Scientist: The target is an N-terminal domain-containing protein from Flavobacteriales: MTDKQQQHIEKKKSLIALSKVAKEIQELEDEPRNINSILIEDFYSKGEHQEFNTFQEWIKQGKRVKKGEKAFLVWGRKRKSNQDQATAEPQTKEEKEFSFFPLCYLFSNAQVQTADAKN

The starting nanobody, numbered sequentially along its chain, is: QVQLVESGGGLVQAGGSLRLSCAASGITSSIRMTGWYRQAPGKERELVAGILTDSGRTYYADSVKGRFTISRDNAKNTVYLQMNSLKPEDTAVYYCAAFLGDPDPKAYWGQGTQVTVSS

Computed backbone of the complex, before any changes:
């Protein structure tokens, strides 16, 4: 297993743990928000971090992610189970529940700059 | 890292009140949410109340709405749970948890404090 595959597994486990808290919040809401909204609004949005988009969506807006910025993690579109080829097997109910979702990498408005100088 | 120390638990008669405290120390600037959880014997740990660091928004389990109040003292890095009109059903070990929302999300837990409500 490569270092990148191991980092992916660890990132997914960390997001699953935070997503368990997000699910607990969701269960207490009269009009439940989806998990990604809770992650962004309750855990990631603070101070200057107010708008979150993928790398490609920022590019479409004429902006680029600054060098060295770390992505905020949310869940992507559901995939077939065989697309998760990491060697680690699910250990918990939550890991099984989220195993079909890929990681989605977002960057905030505080992590980007105008791409005026394209070179 | 974050350290959490709970206090304020004890034995109380039904209808009584207790105030739990959760003092946070260490690198506390990344805490996005603090929650009070409880676990009664033979039951799963449940989120009782939560408070967001930035907005101050609160969440309550239906079983405690109107009786429990979560609050935060930013100067002391301390979160409180005021528990009024206590019932025998509130008997549990109460845990404080802090959830960090940076791109590398983490959770920290206290050791718990026992609350026993006698009839």
């Amino acid at each position: 297993m490569t270092d990148k595959q191991q980092q992916h597994i660890e990132k997914k486990k960390s997001l699953i743990a935070l997503s368990k808290v997000a699910k607990e919040i969701q269960e207490l809401e009269d009009e439940p928000r989806n998990i990604n909204s809770i992650l962004i609004e309750d855990f990631y949005s603070k101070g200057e971090h107010q708008e979150f988009n993928t790398f490609q969506e920022w590019i479409k807006q004429g902006k680029r992610v600054k060098k060295g910025e770390k992505a905020f993690l949310v869940w992507g579109r559901k995939r077939k189970s065989n697309q998760d080829q990491a060697t680690a097997e699910p250990q918990t109910k939550e890991e099984k529940e989220f195993s079909f979702f890929p990681l989605c990498y977002l960057f905030s408005n505080a992590q980007v700059q105008t791409a005026d100088a394209k070179n | 890292q974050v350290q959490l120390v709970e206090s304020g638990g004890g034995l109380v008669q039904a209808g009584g009140s207790l105030r739990l405290s959760c003092a946070a120390s260490g690198i506390t600037s990344s805490i996005r949410m603090t929650g009070w959880y409880r676990q009664a014997p033979g039951k799963e740990r449940e989120l009782v109340a939560g408070i967001l660091t930035d907005s101050g928004r609160t969440y309550y389990a239906d079983s405690v709405k109107g009786r429990f109040t979560i609050s935060r003292d930013n100067a002391k890095n301390t979160v409180y749970l005021q528990m009024n009109s206590l019932k025998p059903e509130d008997t549990a070990v109460y845990y404080c948890a802090a959830f960090l929302g940076d791109p590398d999300p983490k959770a920290y837990w206290g050791q718990g404090t026992q609350v026993t409500v006698s009839s």

Colleague: All the structures and outcomes here are predicted, not measured.

Scientist: What happens with F99G+G101I in the binder's CDR3?

Colleague: That candidate ranks far lower than the start, which remains our reference. F99 originally rests against the target's V21 and F43, while G101 only grazes its F43, Y44 and F72. The edited binder has no reliable predicted placement. Removing a ring from a hydrophobic surface could hurt, but the two edits cannot be judged separately.

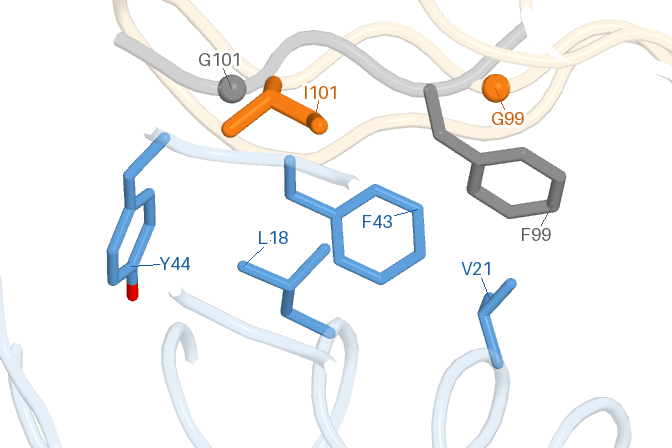
F99G+G101I near target L18, V21, F43 and Y44, with old side chains gray, new ones orange and target residues blue. Each close-up shows one of several predicted models, with close polar atoms joined by dashes; only those that persist from model to model count as bonds in the text.

Scientist: And P103F, further along that loop?

Colleague: It ranks higher and becomes the reference. Proline lies against the target's K70 and F72, and phenylalanine keeps both while reaching A71. Elsewhere, binder P105 gains target S14, and binder F99 loses target F43. The broad aromatic ring probably covers this patch more fully.

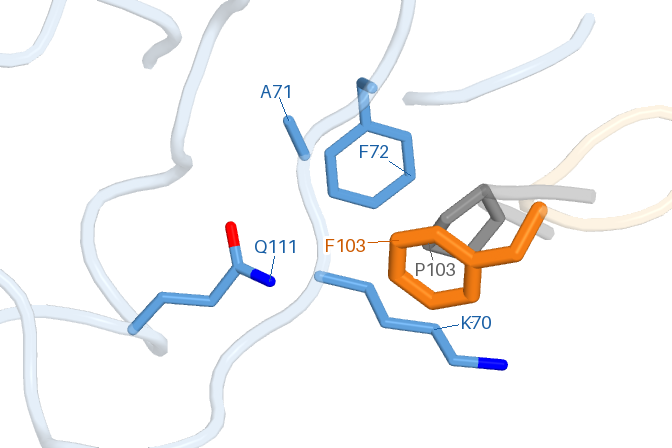
P103F beside target K70, A71, F72 and Q111.

Scientist: How about M33Y in CDR1 with L52H in CDR2?

Colleague: Together they rank lower, so the reference stays. Y33 touches the target's V21, I25 and F43, as methionine does. H52 keeps leucine's contact with target D42 and adds a hydrogen bond to its backbone. However, binder R57 loses its salt bridge to target E29, and binder Y59 its hydrogen bond to target R33. With gains and losses mixed, the cause is unclear.

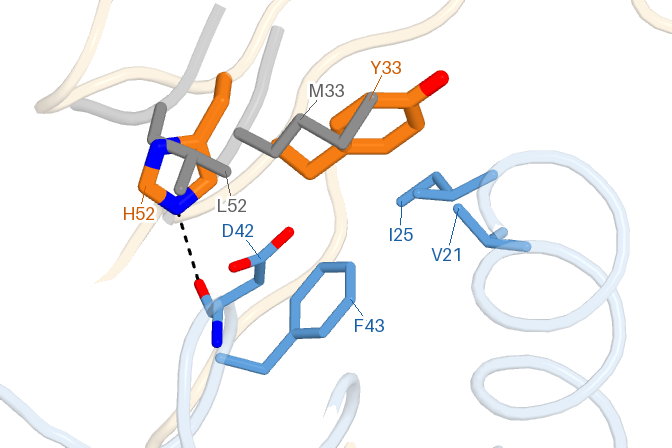
M33Y+L52H with target V21, I25, D42 and F43.

Scientist: What does D54L+L100I do?

Colleague: This pair ranks lower and is dropped. In CDR2, either residue at 54 leans on target K46; in CDR3, either residue at 100 just brushes target L18. Replacing an acid beside a lysine might cost some attraction, but the contacts offer little explanation.

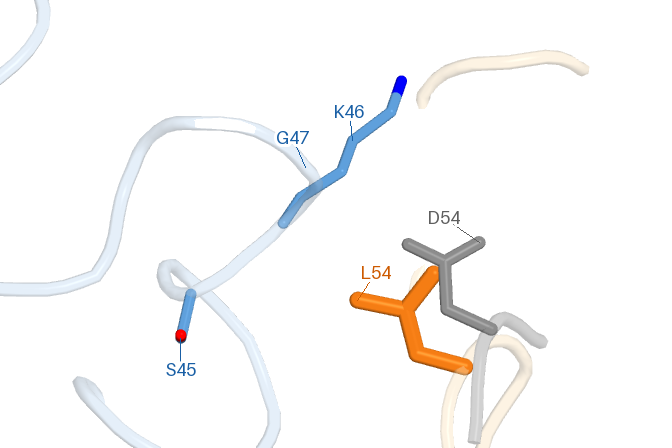
D54L near target S45, K46 and G47.

Scientist: Suppose L52H comes with the CDR3 edit P105F?

Colleague: The candidate ranks higher, and both edits enter the reference. Where proline touches the target's S14 and L18, F105 lies across A17, L18 and V21, with its backbone hydrogen-bonded to S14. H52 again bonds to the backbone of target D42. A large nonpolar ring plausibly suits that hydrophobic helix face, although neither edit appears alone.

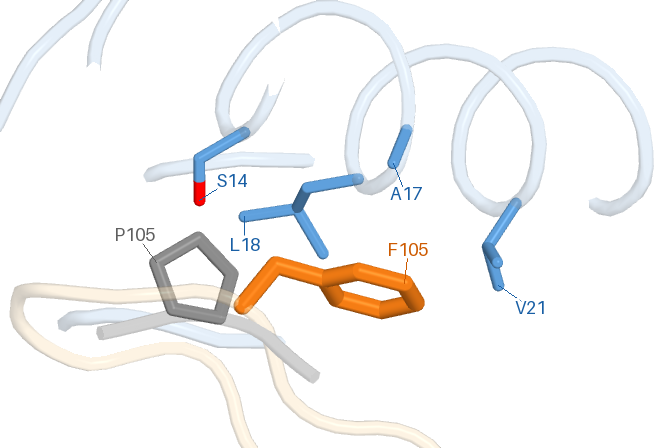
P105F against target S14, A17, L18 and V21.

Scientist: What about D102S+F105V, both in CDR3?

Colleague: They rank lower, and the reference stands. Serine, like aspartate, only skims the target near Y44 and F72. V105 keeps target L18 and meets F43 and Y44, but gives up A17, V21 and the S14 hydrogen bond. Valine may be too small here, though D102S could share the cost.

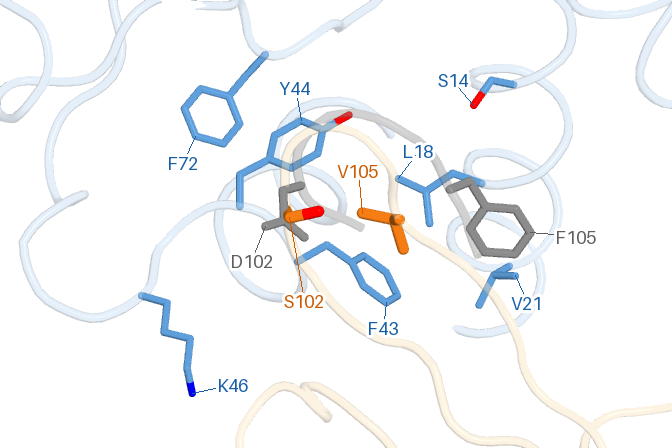
D102S+F105V among target S14, L18, V21, F43, Y44, K46 and F72.

Scientist: How does G101T fare on its own?

Colleague: It ranks about level, so glycine stays. G101 hardly reaches the target's L18, F43 and Y44, whereas threonine settles against L18 and F43 and hydrogen-bonds to the F43 backbone. There seems to be room for a side chain in this part of CDR3, but extra contacts need not improve a design.

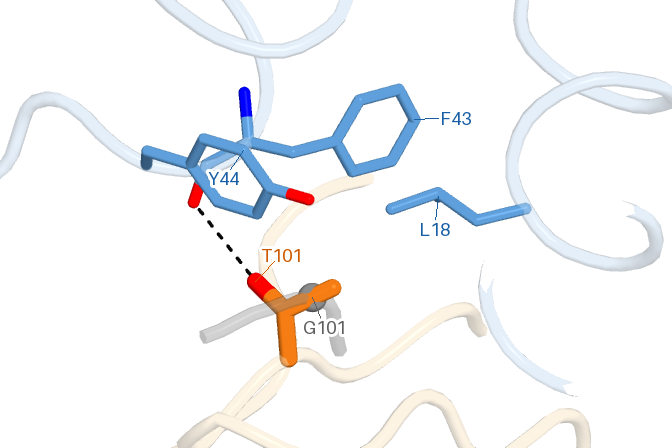
G101T beside target L18, F43 and Y44.

Scientist: And D54N+G101R?

Colleague: That ranks far lower and is set aside. Binder position 54 stays marginal, near target K46. R101 presses against the target's L18, F43 and Y44, while binder F103 loses target A71 and F105 loses its bond to target S14. A positive charge in this hydrophobic patch may unsettle CDR3, but D54N could also matter.

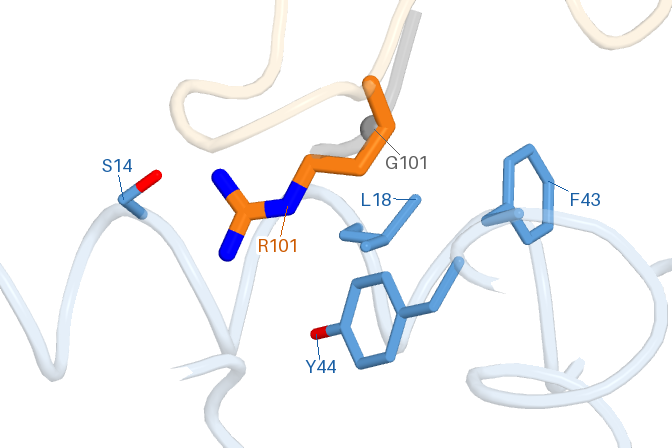
G101R with target S14, L18, F43 and Y44.

Scientist: What comes of Y59W+F105L, in CDR2 and CDR3?

Colleague: The ranking is essentially unchanged, as is the reference. Tryptophan retains tyrosine's packing against the target's I25 and L28, and hydrogen-bonds to E29 instead of D42. L105 touches the target's S14 and Y44 in place of A17, L18 and V21, and binder M33 gains target V21. These sizeable hydrophobic replacements may be tolerated, or their effects may cancel.

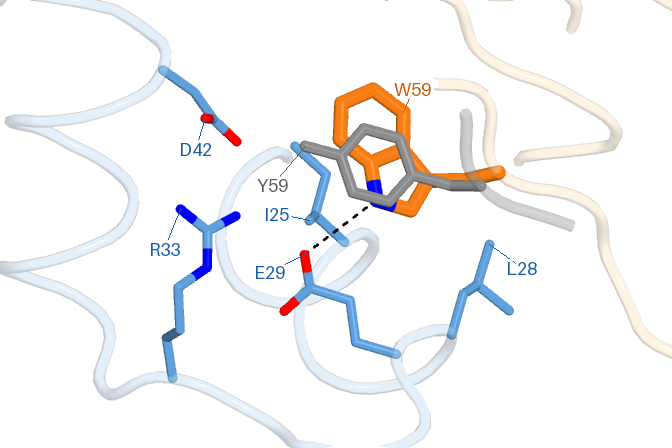
Y59W near target I25, L28, E29, R33 and D42.

Scientist: What if the CDR1 edit S30E accompanies Y59F?

Colleague: They rank alongside the reference, and neither is kept. Serine scarcely reaches target K46, while glutamate forms a salt bridge with it. F59 lacks the hydroxyl for bonding to target D42, and also loses L28 and E29, keeping only I25. A gain at one site could be offsetting a loss at the other.

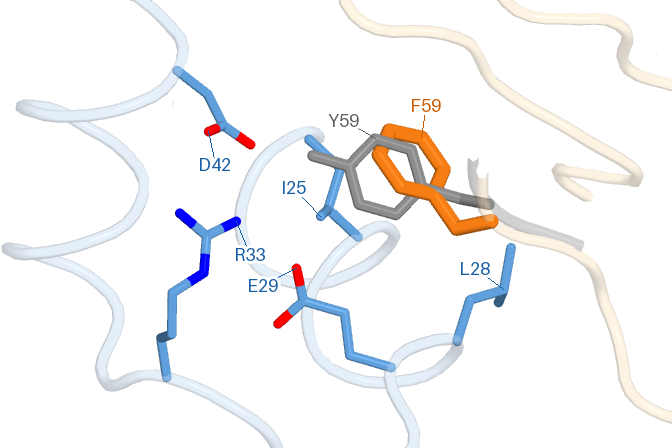
Y59F beside target I25, L28, E29, R33 and D42.

Scientist: Back in CDR3, how does F103M compare?

Colleague: It ranks about the same, so F103 remains. Methionine holds the target's K70 and F72 but misses A71. That suggests a large nonpolar side chain is enough here, with neither a ring nor the A71 contact essential.

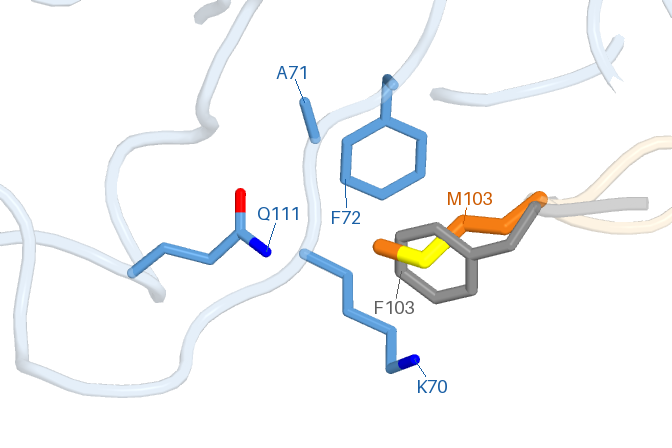
F103M against target K70, A71, F72 and Q111.

Scientist: And M33Y+Y59N?

Colleague: This candidate ranks higher and takes over as the reference. Y33 covers the target's I25 and F43, just as methionine does. The smaller, polar N59 keeps only target L28, losing I25, E29 and the D42 hydrogen bond, and binder D62 moves near the similarly charged target D30. These contacts do not explain the gain. M33Y also belongs to an earlier, lower-ranking pair, so neither edit can take sole credit.

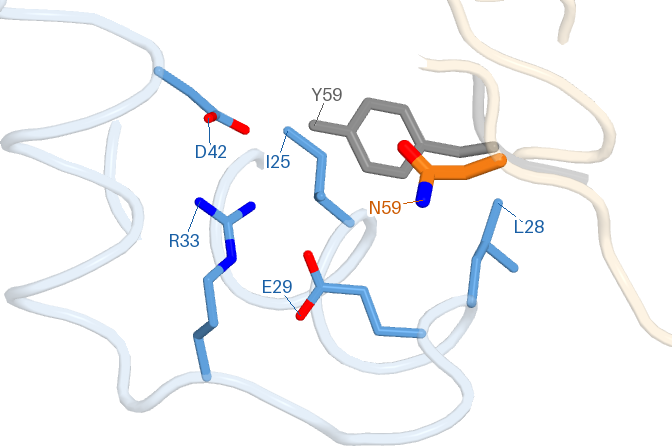
Y59N with target I25, L28, E29, R33 and D42.

Scientist: What is the effect of R32Y in CDR1?

Colleague: It ranks far lower, and arginine stays. Despite sitting near the positive target K46, R32 hydrogen-bonds to the target backbone at D42, F43 and S45. Tyrosine preserves the packing against F43 and K46 but none of those bonds, and new contacts from binder I31 and D54 do not compensate. Arginine's spread of hydrogen-bond donors probably suits the backbone carbonyls at this helix end.

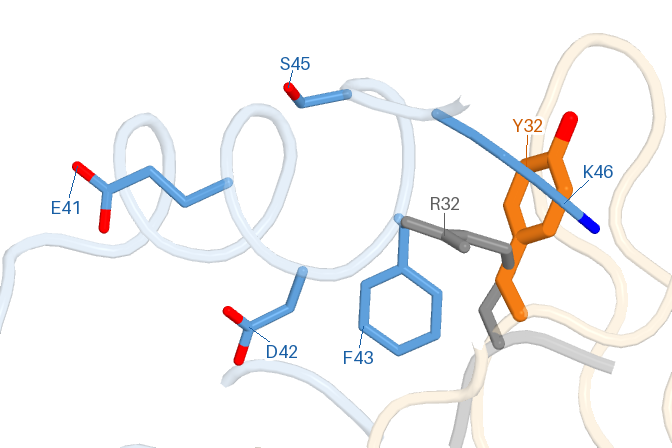
R32Y near target E41, D42, F43, S45 and K46.

Scientist: How about R32S+G101Y?

Colleague: The pair ranks roughly even with the reference and is not adopted. S32 loses arginine's backbone bonds but still touches target F43 and hydrogen-bonds to K46. Y101 lies against the target's L18, Y44 and F72, where glycine offers little. Perhaps that packing makes up for arginine, or serine fits position 32 more easily than a ring.

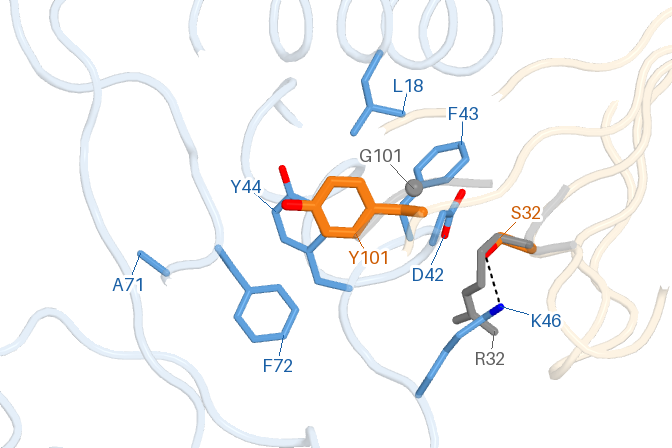
R32S+G101Y among target L18, D42, F43, Y44, K46, A71 and F72.

Scientist: Where does R32L+D102L land?

Colleague: Lower than the reference, which is retained. L32 keeps only target F43, and its side chain cannot hydrogen-bond. L102 turns a glancing approach to the target's Y44 and F72 into packing. Meanwhile, binder S29 loses its bond to target K46, and binder K65 its salt bridge to target D30. The polar losses may outweigh the added hydrophobic contact.

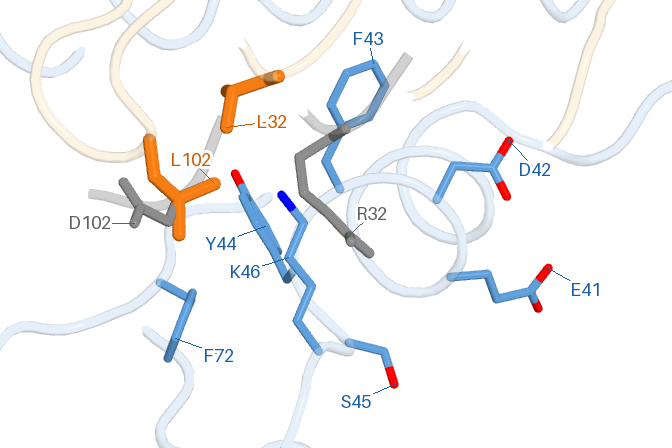
R32L+D102L with target E41, D42, F43, Y44, S45, K46 and F72.

Scientist: And R32W+Y33L, side by side in CDR1?

Colleague: They rank far lower, leaving the reference in place. W32 touches only target K46, without arginine's backbone bonds or F43 packing. L33 keeps target F43 but loses I25. This fits a role for arginine's bonds, though either edit could contribute.

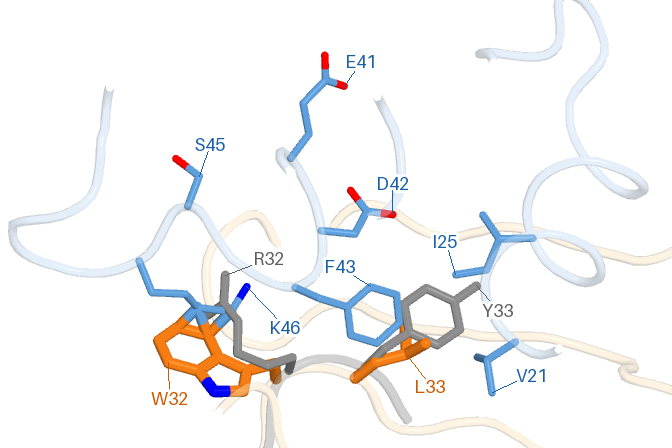
R32W+Y33L beside target V21, I25, E41, D42, F43, S45 and K46.

Scientist: Which design is best overall?

Colleague: The one carrying M33Y+L52H+Y59N+P103F+P105F ranks far higher than the start, with a confidently predicted interface. Its sequence is: QVQLVESGGGLVQAGGSLRLSCAASGITSSIRYTGWYRQAPGKERELVAGIHTDSGRTNYADSVKGRFTISRDNAKNTVYLQMNSLKPEDTAVYYCAAFLGDFDFKAYWGQGTQVTVSS

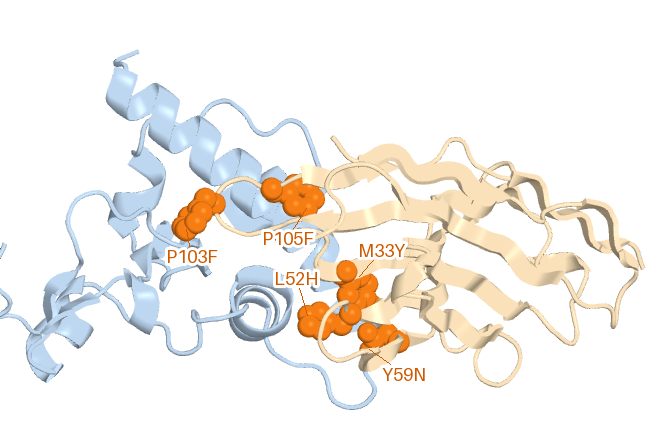
The whole final complex, with the target pale blue, the binder pale orange and side chains that differ from the start as orange spheres.

Scientist: What does this target want from a binder?

Colleague: The predictions favor large nonpolar side chains in CDR3: phenylalanine or methionine at 103 against target K70 and F72, and phenylalanine at 105 along target A17, L18 and V21, although leucine there holds level in a paired edit. F99 stays against target V21.

In CDR1, they favor R32 bonding to the target backbone at D42, F43 and S45, with Y33 over target I25 and F43. In CDR2, the best design places H52 on target D42 and N59 on target L28, though the support for 33, 52 and 59 comes only from paired edits. The unedited framework also takes part, with Y37 and L47 on target E24 and K65 paired with target D30.

The predictions disfavor bulky aromatics or leucine at binder position 32. With less certainty, since these edits come in pairs, they also disfavor glycine at 99, arginine at 101, valine at 105 and replacing D54. Added contacts alone are no guarantee of stronger predicted binding.